Binding a charged helical surface on a MerR family regulator

Lysine, arginine and tyrosine pose a mixed chemical problem for a binder. Their tips are charged or polar and interact well with water, while their stems and rings offer nonpolar surface. All three crowd together at this site on a MerR family transcriptional regulator from Fusobacteriaceae, the target of a 67-residue minibinder. The structures and binding effects described here are model predictions, so experiments could show something different.

The target sequence is: MNIDEVAKHFHITKSKLRYYEKNGVIRKIARDKNDNRLYTKEDLLWIEFFLNLKGTGMSLKDIKHYISLKKGGIETVDERKDILLDHIELIDEKIQELILTKKDLQKQIKKYDDEKGVCIIKCSSDRKN

The starting binder is: GPGSGTPAERPAIIERLYEVKAAFEAGEVTTDVVFDLLDEAEEILKPEDYDYYKAMFFAAIEAYHSQ

A model of the two together, with the target as the first chain:
């Protein structure tokens, strides 16, 4: 895939893709004879994973560290796992916050439904006489 | 296409680039606003001019992330 196709696929700008490559959070992308980027399937899988990590709050510094550890192969697997496990813990905290927010909204909706019910009853009894 | 801007469009996009750079450095716009403008500038500016402004903004974004 070329850079235009990748940008459309991930709903991001080409400039953002170029920046992430220069910054080192995306691996250097191979070029064709005309100096155009050619993204492989492996490149796309990494970009998706990186965007998910960043979108859930992992810093660029921590993502770069994770990438540098991958170069060590099997010797860094446990350290790489720990980074991801720590990030999962942060995601779990965000999930709990969202659950509590959802419950608060449901309570507010119920409160409005109860208020509307009380108003209907009062208006009906005022008209009976 | 890239580099297809008119003689009127090129000075206009350069003015917008400087305005957005100042706003970004002041914390008034996000990095996504910068990236959107750079994609627009690529369509309008000649390649060598675009490369100059891309390098300028990438340095500014890198400085922002280093804080």
């Amino acid at each position: 895939m070329n850079i235009d196709e990748v940008a459309k696929h991930f709903h991001i700008t080409k400039s953002k893709l170029r920046y992430y490559e220069k910054n080192g959070v995306i691996r250097k992308i191979a070029r064709d004879k005309n100096d155009n980027r050619l993204y492989t399937k492996e490149d796309l899988l990494w970009i998706e994973f990186f965007l998910n990590l960043k979108g859930t709050g992992m810093s660029l510094k921590d993502i770069k560290h994770y990438i540098s550890l991958k170069k060590g192969g099997i010797e860094t697997v446990d350290e790489r796992k720990d980074i991801l496990l720590d990030h999962i813990e942060l995601i779990d905290e965000k999930i709990q916050e969202l659950i509590l927010t959802k419950k608060d909204l449901q309570k507010q909706i119920k409160k409005y439904d109860d208020e509307k019910g009380v108003c209907i009853i009062k208006c009906s009894s005022d008209r009976k006489n | 296409g890239p580099g297809s801007g008119t003689p009127a469009e090129r000075p206009a996009i350069i003015e917008r680039l400087y305005e957005v750079k100042a706003a970004f450095e002041a914390g008034e716009v996000t990095t996504d606003v910068v990236f959107d403008l750079l994609d627009e500038a690529e369509e309008i500016l000649k390649p060598e001019d675009y490369d100059y402004y891309k390098a300028m903004f990438f340095a500014a974004i890198e400085a922002y992330h280093s804080q």

The binder meets the target with its second and third helices. Each trial mutates the best design so far, called the reference, and is compared with it.

Which way does affinity shift when binder glutamate 62 is changed to aspartate? It is predicted to rise. On the third helix, Glu62 hydrogen bonds to target Tyr19 and Asn23. The shorter aspartate gives up Asn23 but keeps the bond to Tyr19 and also packs against it, suggesting that a snug fit there is worth more. Asp62 joins the reference.

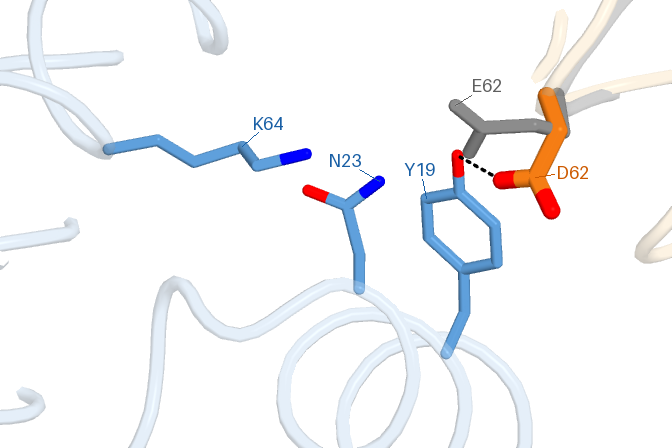
Glutamate 62 to aspartate, with the old side chain in gray, the new one in orange, and target Tyr19, Asn23 and Lys64 in blue. Only one of the repeated predictions is pictured each time, with dashes for its possible hydrogen bonds; some don't hold up in repeat predictions, and the text doesn't count them.

Does changing binder phenylalanine 58 to tyrosine compromise binding? Yes, predicted binding suffers badly. Phe58, on the third helix, lies against target Arg18, Tyr19 and Lys22. The variant has no reliable bound arrangement, so we can only infer that the added hydroxyl is hard to accommodate there. Phe58 stays.

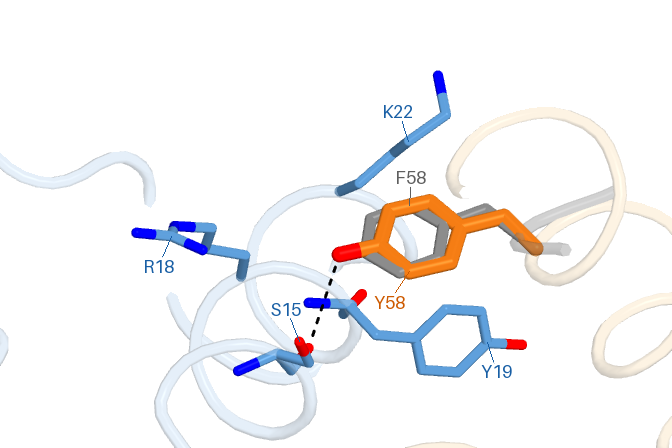
Phenylalanine 58 to tyrosine, beside target Ser15, Arg18, Tyr19 and Lys22.

After mutating isoleucine 61 to leucine, how does the binder compare with the reference? It is predicted to bind better. Both side chains pack against target Tyr19 from the third helix, but with leucine, binder residues 61 and 62 each gain a backbone hydrogen bond with that tyrosine. Moving the side chain's branch away from the backbone may let the helix settle more favorably. Leu61 is carried forward.

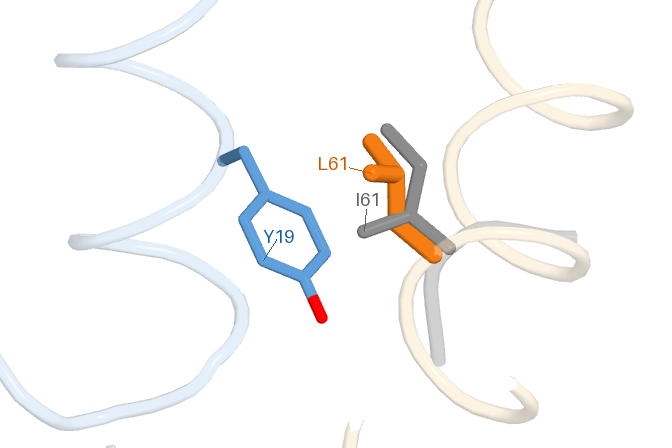
Isoleucine 61 to leucine, next to target Tyr19.

Does changing binder phenylalanine 58 to isoleucine enhance binding? No, it sharply reduces modelled binding. The ring's contacts with target Arg18, Tyr19 and Lys22 give way to an uncertain placement of the whole binder. Isoleucine is hydrophobic too, so greasiness alone seems insufficient here. The reference is unchanged.

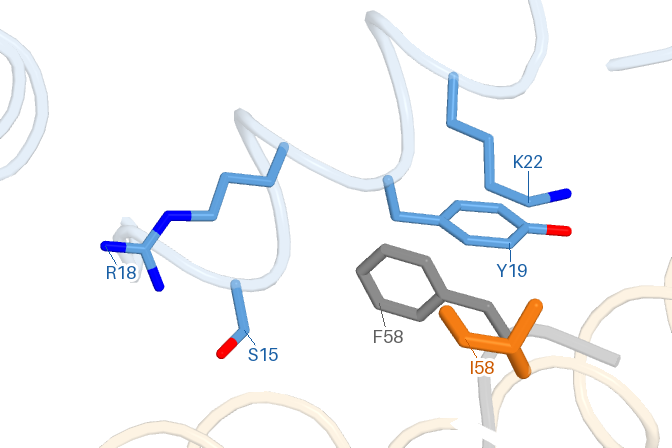
Phenylalanine 58 to isoleucine, with target Ser15, Arg18, Tyr19 and Lys22.

Is mutating binder phenylalanine 35 to glutamine good or bad for binding? Bad, with a large drop in predicted affinity. From the second helix, Phe35 rests against target Thr13, Ser15, Lys16 and Tyr19. No dependable complex emerges with glutamine, whose flexible, polar side chain probably cannot replace that broad packing surface. Phe35 is retained.

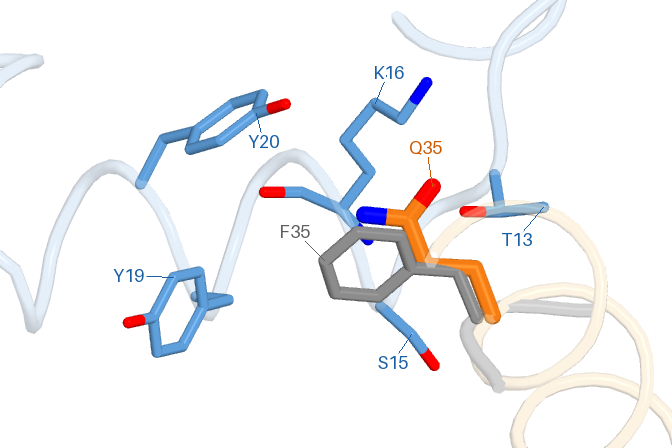
Phenylalanine 35 to glutamine, overlaid on the earlier design's pose near target Thr13, Ser15, Lys16 and Tyr19.

Is binding tighter or looser after changing binder threonine 31 to glutamate? Tighter, according to the prediction. Thr31, on the second helix, has no consistent contact with the target. Glutamate reaches farther, forming a hydrogen bond with target Tyr20 and a salt bridge with target Lys54. Its length and negative charge appear to suit both partners, and Glu31 enters the reference.

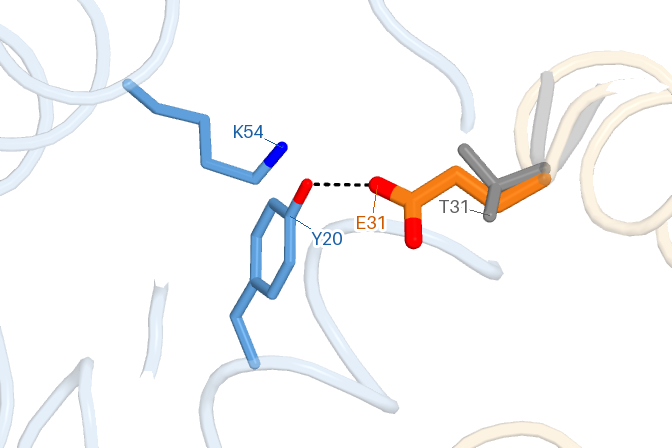
Threonine 31 to glutamate, with target Tyr20 and Lys54.

Where does affinity go when binder phenylalanine 35 becomes leucine and phenylalanine 58 becomes asparagine? Steeply downward, the model predicts. Both rings that packed against target Tyr19 and its neighbors are gone, and the binder cannot be placed with confidence. This trial cannot divide the loss between the mutations, and neither is kept.

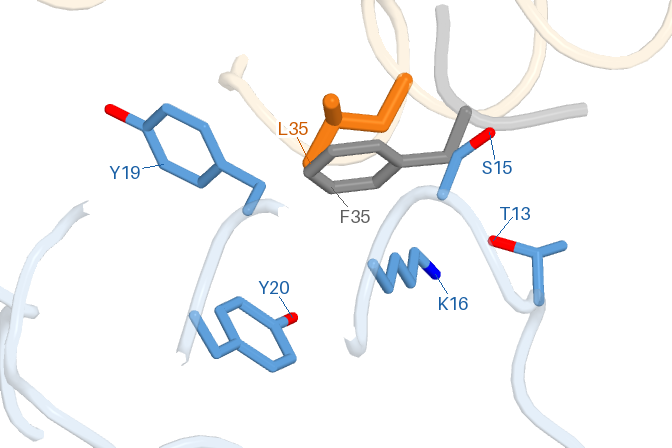
Phenylalanine 35 to leucine, near target Thr13, Ser15, Lys16 and Tyr19.

Is binding harmed by changing binder phenylalanine 35 to tryptophan and aspartate 39 to glutamine? Yes, it is expected to be far weaker. On the second helix, Asp39 hydrogen bonds to target Ser15 and the backbone of Lys14 and Ser15, at the start of a helix, where negative charge is generally welcome. The variant yields no trustworthy complex. The lost charge, the bulkier ring or both could be responsible, and the reference stands.

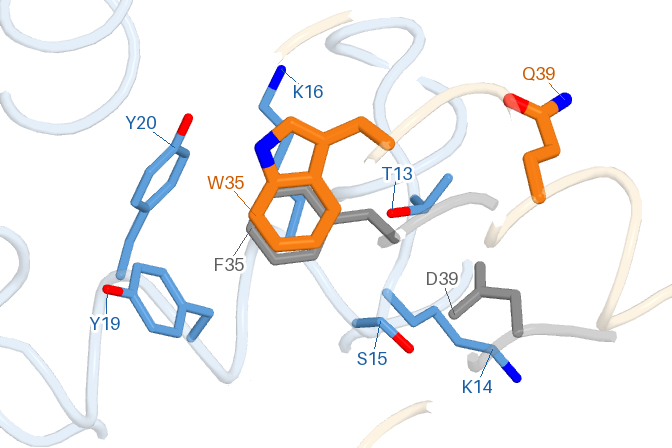
Phenylalanine 35 to tryptophan and aspartate 39 to glutamine, near target Thr13, Lys14, Ser15, Lys16 and Tyr19.

With phenylalanine 35 changed to threonine, how does the binder measure up to the reference? Its predicted binding is worse. Threonine still touches target Ser15 and Lys16 and makes a hydrogen bond to Thr13, but it does not reach Tyr19. The new bond apparently fails to repay the lost packing, so Phe35 remains.

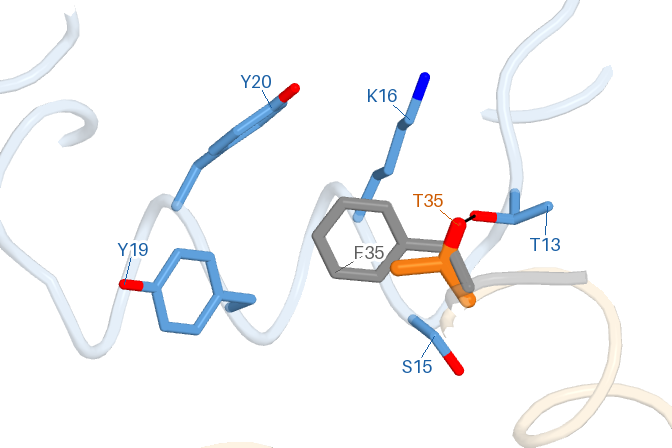
Phenylalanine 35 to threonine, beside target Thr13, Ser15, Lys16 and Tyr19.

Does mutating binder leucine 61 to phenylalanine improve binding? No, computed binding weakens. The ring still packs against target Tyr19, but the backbone hydrogen bond is lost. Isoleucine also lacks that bond, which suggests that leucine's particular shape allows it. Leu61 stays.

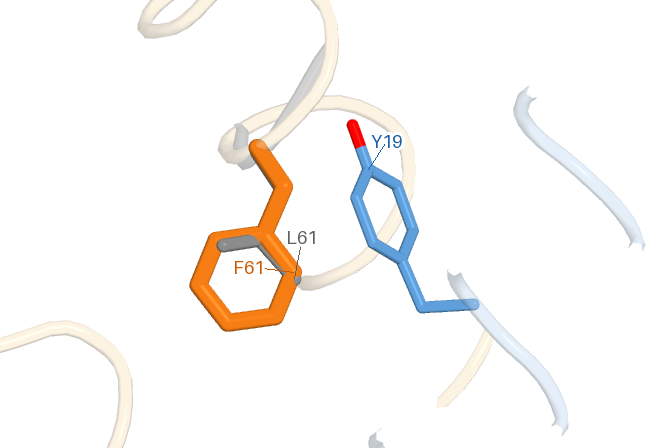
Leucine 61 to phenylalanine, next to target Tyr19.

Does changing binder phenylalanine 35 to arginine help or hurt? It hurts predicted affinity greatly, and no convincing bound structure is found. Arginine replaces a ring that lies against target Lys16 and Tyr19 with a positive charge, so repulsion may compound the loss of packing. The mutation is dropped.

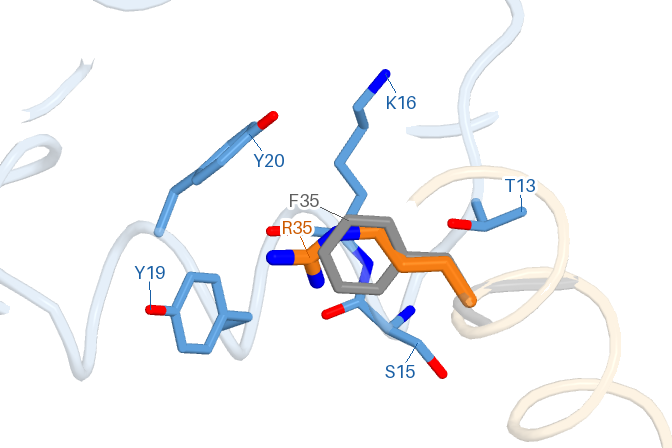
Phenylalanine 35 to arginine, overlaid on the earlier design's pose near target Thr13, Ser15, Lys16 and Tyr19.

Is the grip tighter or looser after mutating binder phenylalanine 58 to serine? Looser, in the model. Serine hydrogen bonds to target Lys22 in place of the ring's packing, and the effects spread. Binder Glu42 loses its salt bridge to target Lys14, binder Tyr50 its hydrogen bond to target Arg18, and binder Leu61 its backbone bond with target Tyr19. The binder's own Lys54 also comes near the like-charged target Arg18. These contacts do not explain why serine costs less than tyrosine or isoleucine. Phe58 is kept.

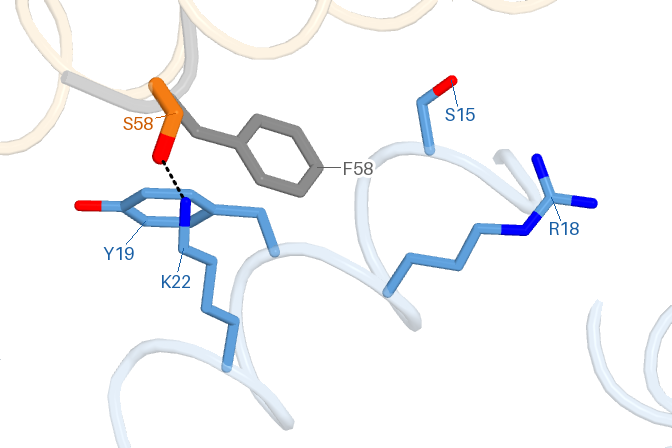
Phenylalanine 58 to serine, with target Ser15, Arg18, Tyr19 and Lys22.

In which direction does changing binder leucine 61 to aspartate move affinity? It is predicted to fall a long way. Leucine's packing and backbone bond with target Tyr19 give way to an unresolved binding arrangement. A small charged group is probably costly to draw out of water against that ring, and aspartate also tends to destabilize helices. The reference keeps leucine.

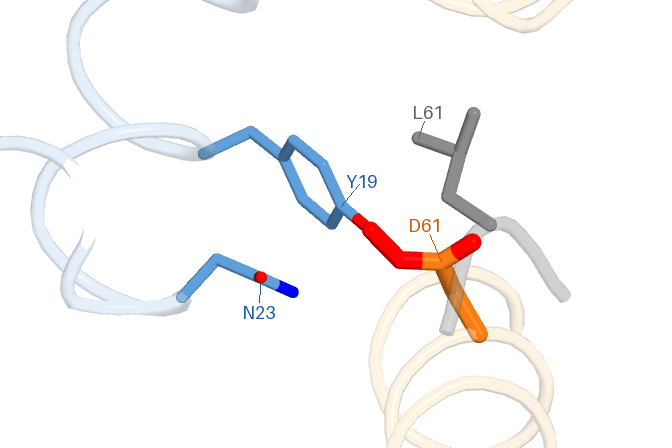
Leucine 61 to aspartate, near target Tyr19 and Asn23.

Does binding suffer when binder aspartate 36 becomes histidine and phenylalanine 57 becomes methionine? No, it is predicted to strengthen. On the second helix, Asp36 only grazes target Thr13, whereas histidine packs against it. Position 57, on the third helix, has no lasting target contact before or after. The histidine contact is a plausible contributor, but neither mutation is tested alone. Both are carried forward.

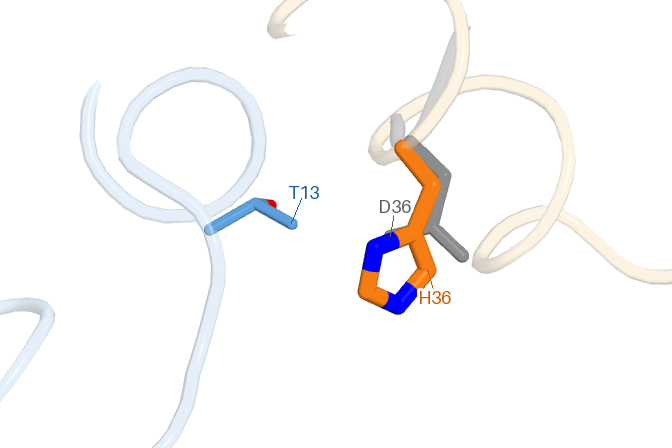
Aspartate 36 to histidine, beside target Thr13.

After changing phenylalanine 35 to leucine and leucine 38 to methionine, how does the binder compare with the reference? It is expected to bind far worse. Leu35 keeps contact with target Ser15 and Lys16 but misses Thr13 and Tyr19. One turn along the helix, Met38 only brushes target Ser15, where Leu38 packed. Binder Glu31 also loses its salt bridge to target Lys54. Together the mutations seem to loosen the second helix's fit, and both are discarded.

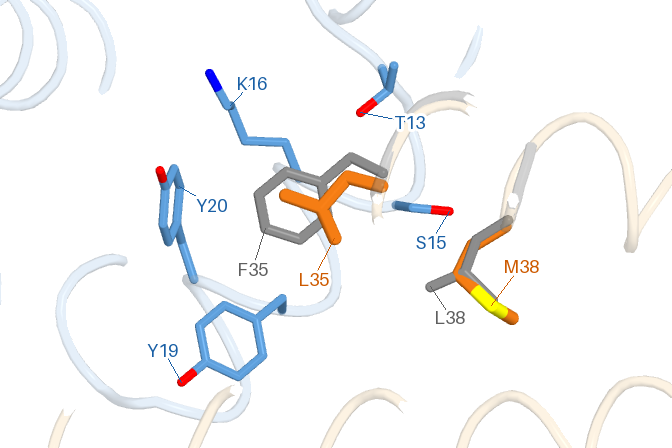
Phenylalanine 35 to leucine and leucine 38 to methionine, near target Thr13, Ser15, Lys16 and Tyr19.

Is binding enhanced by changing binder glutamate 31 to phenylalanine and histidine 65 to isoleucine? No, predicted binding declines. Phe31 merely skims target Tyr19 and Tyr20, sacrificing glutamate's hydrogen bond and salt bridge. On the third helix, Ile65 packs against target Tyr19 and Leu60 as histidine does, while binder Leu61 loses its backbone bond. The missing polar contacts are a likely cause, though the two mutations' effects cannot be separated. Neither is adopted.

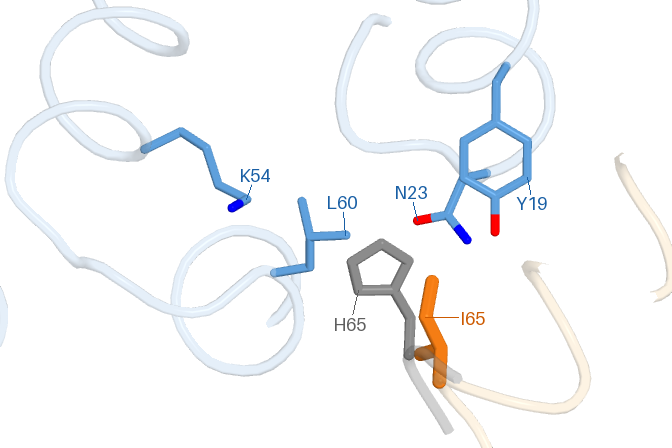
Histidine 65 to isoleucine, with target Tyr19, Asn23, Lys54 and Leu60.

Is mutating binder arginine 16 to lysine good or bad for binding? Neither, really, as predicted affinity holds about steady. This first-helix position keeps its positive charge and has no regular target contact with either side chain. The reference retains Arg16.

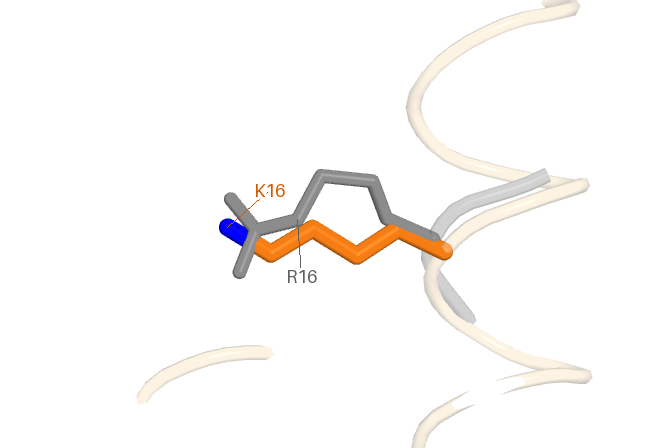
Arginine 16 to lysine, with no target residue close enough to draw.

The best design of the series carries Glu31, His36, Met57, Leu61 and Asp62. Its interface is modelled with confidence, and it is predicted to bind far better than the starting binder.

Its sequence is: GPGSGTPAERPAIIERLYEVKAAFEAGEVTEDVVFHLLDEAEEILKPEDYDYYKAMMFAALDAYHSQ

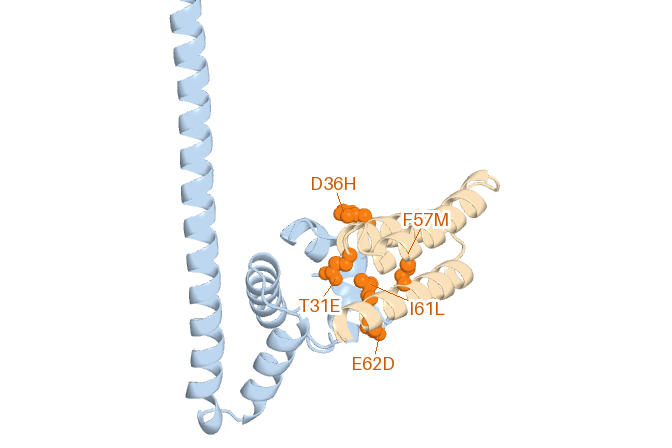
The final complex, with the target in pale blue, the binder in pale orange and side chains that differ from the start as orange spheres.

For this target, the predictions favor a binder built around target Tyr19. Phenylalanines at binder positions 35 and 58 pack against it and its neighbors, and every variant that replaces either fares worse. Leucine at 61 and aspartate at 62 combine packing with hydrogen bonds to the same tyrosine, while binder His65 spans it and target Leu60.

Around that center, the favored design meets positive charges with acids. Binder Glu31 pairs with target Lys54 and hydrogen bonds to target Tyr20. Binder Asp32 pairs with target Lys16, binder Glu42 with target Lys14 and Arg18, and binder Asp39 holds the target's backbone, although none of these three is varied alone. Binder His36 adds packing against target Thr13 and is favored together with Met57.

The predictions argue against polar or charged replacements at binder positions 35, 58 and 61, and against assuming that one hydrophobic or aromatic side chain can stand in for another. They favor closely matched nonpolar shapes at the center, surrounded by acidic side chains of a length that fits their partners.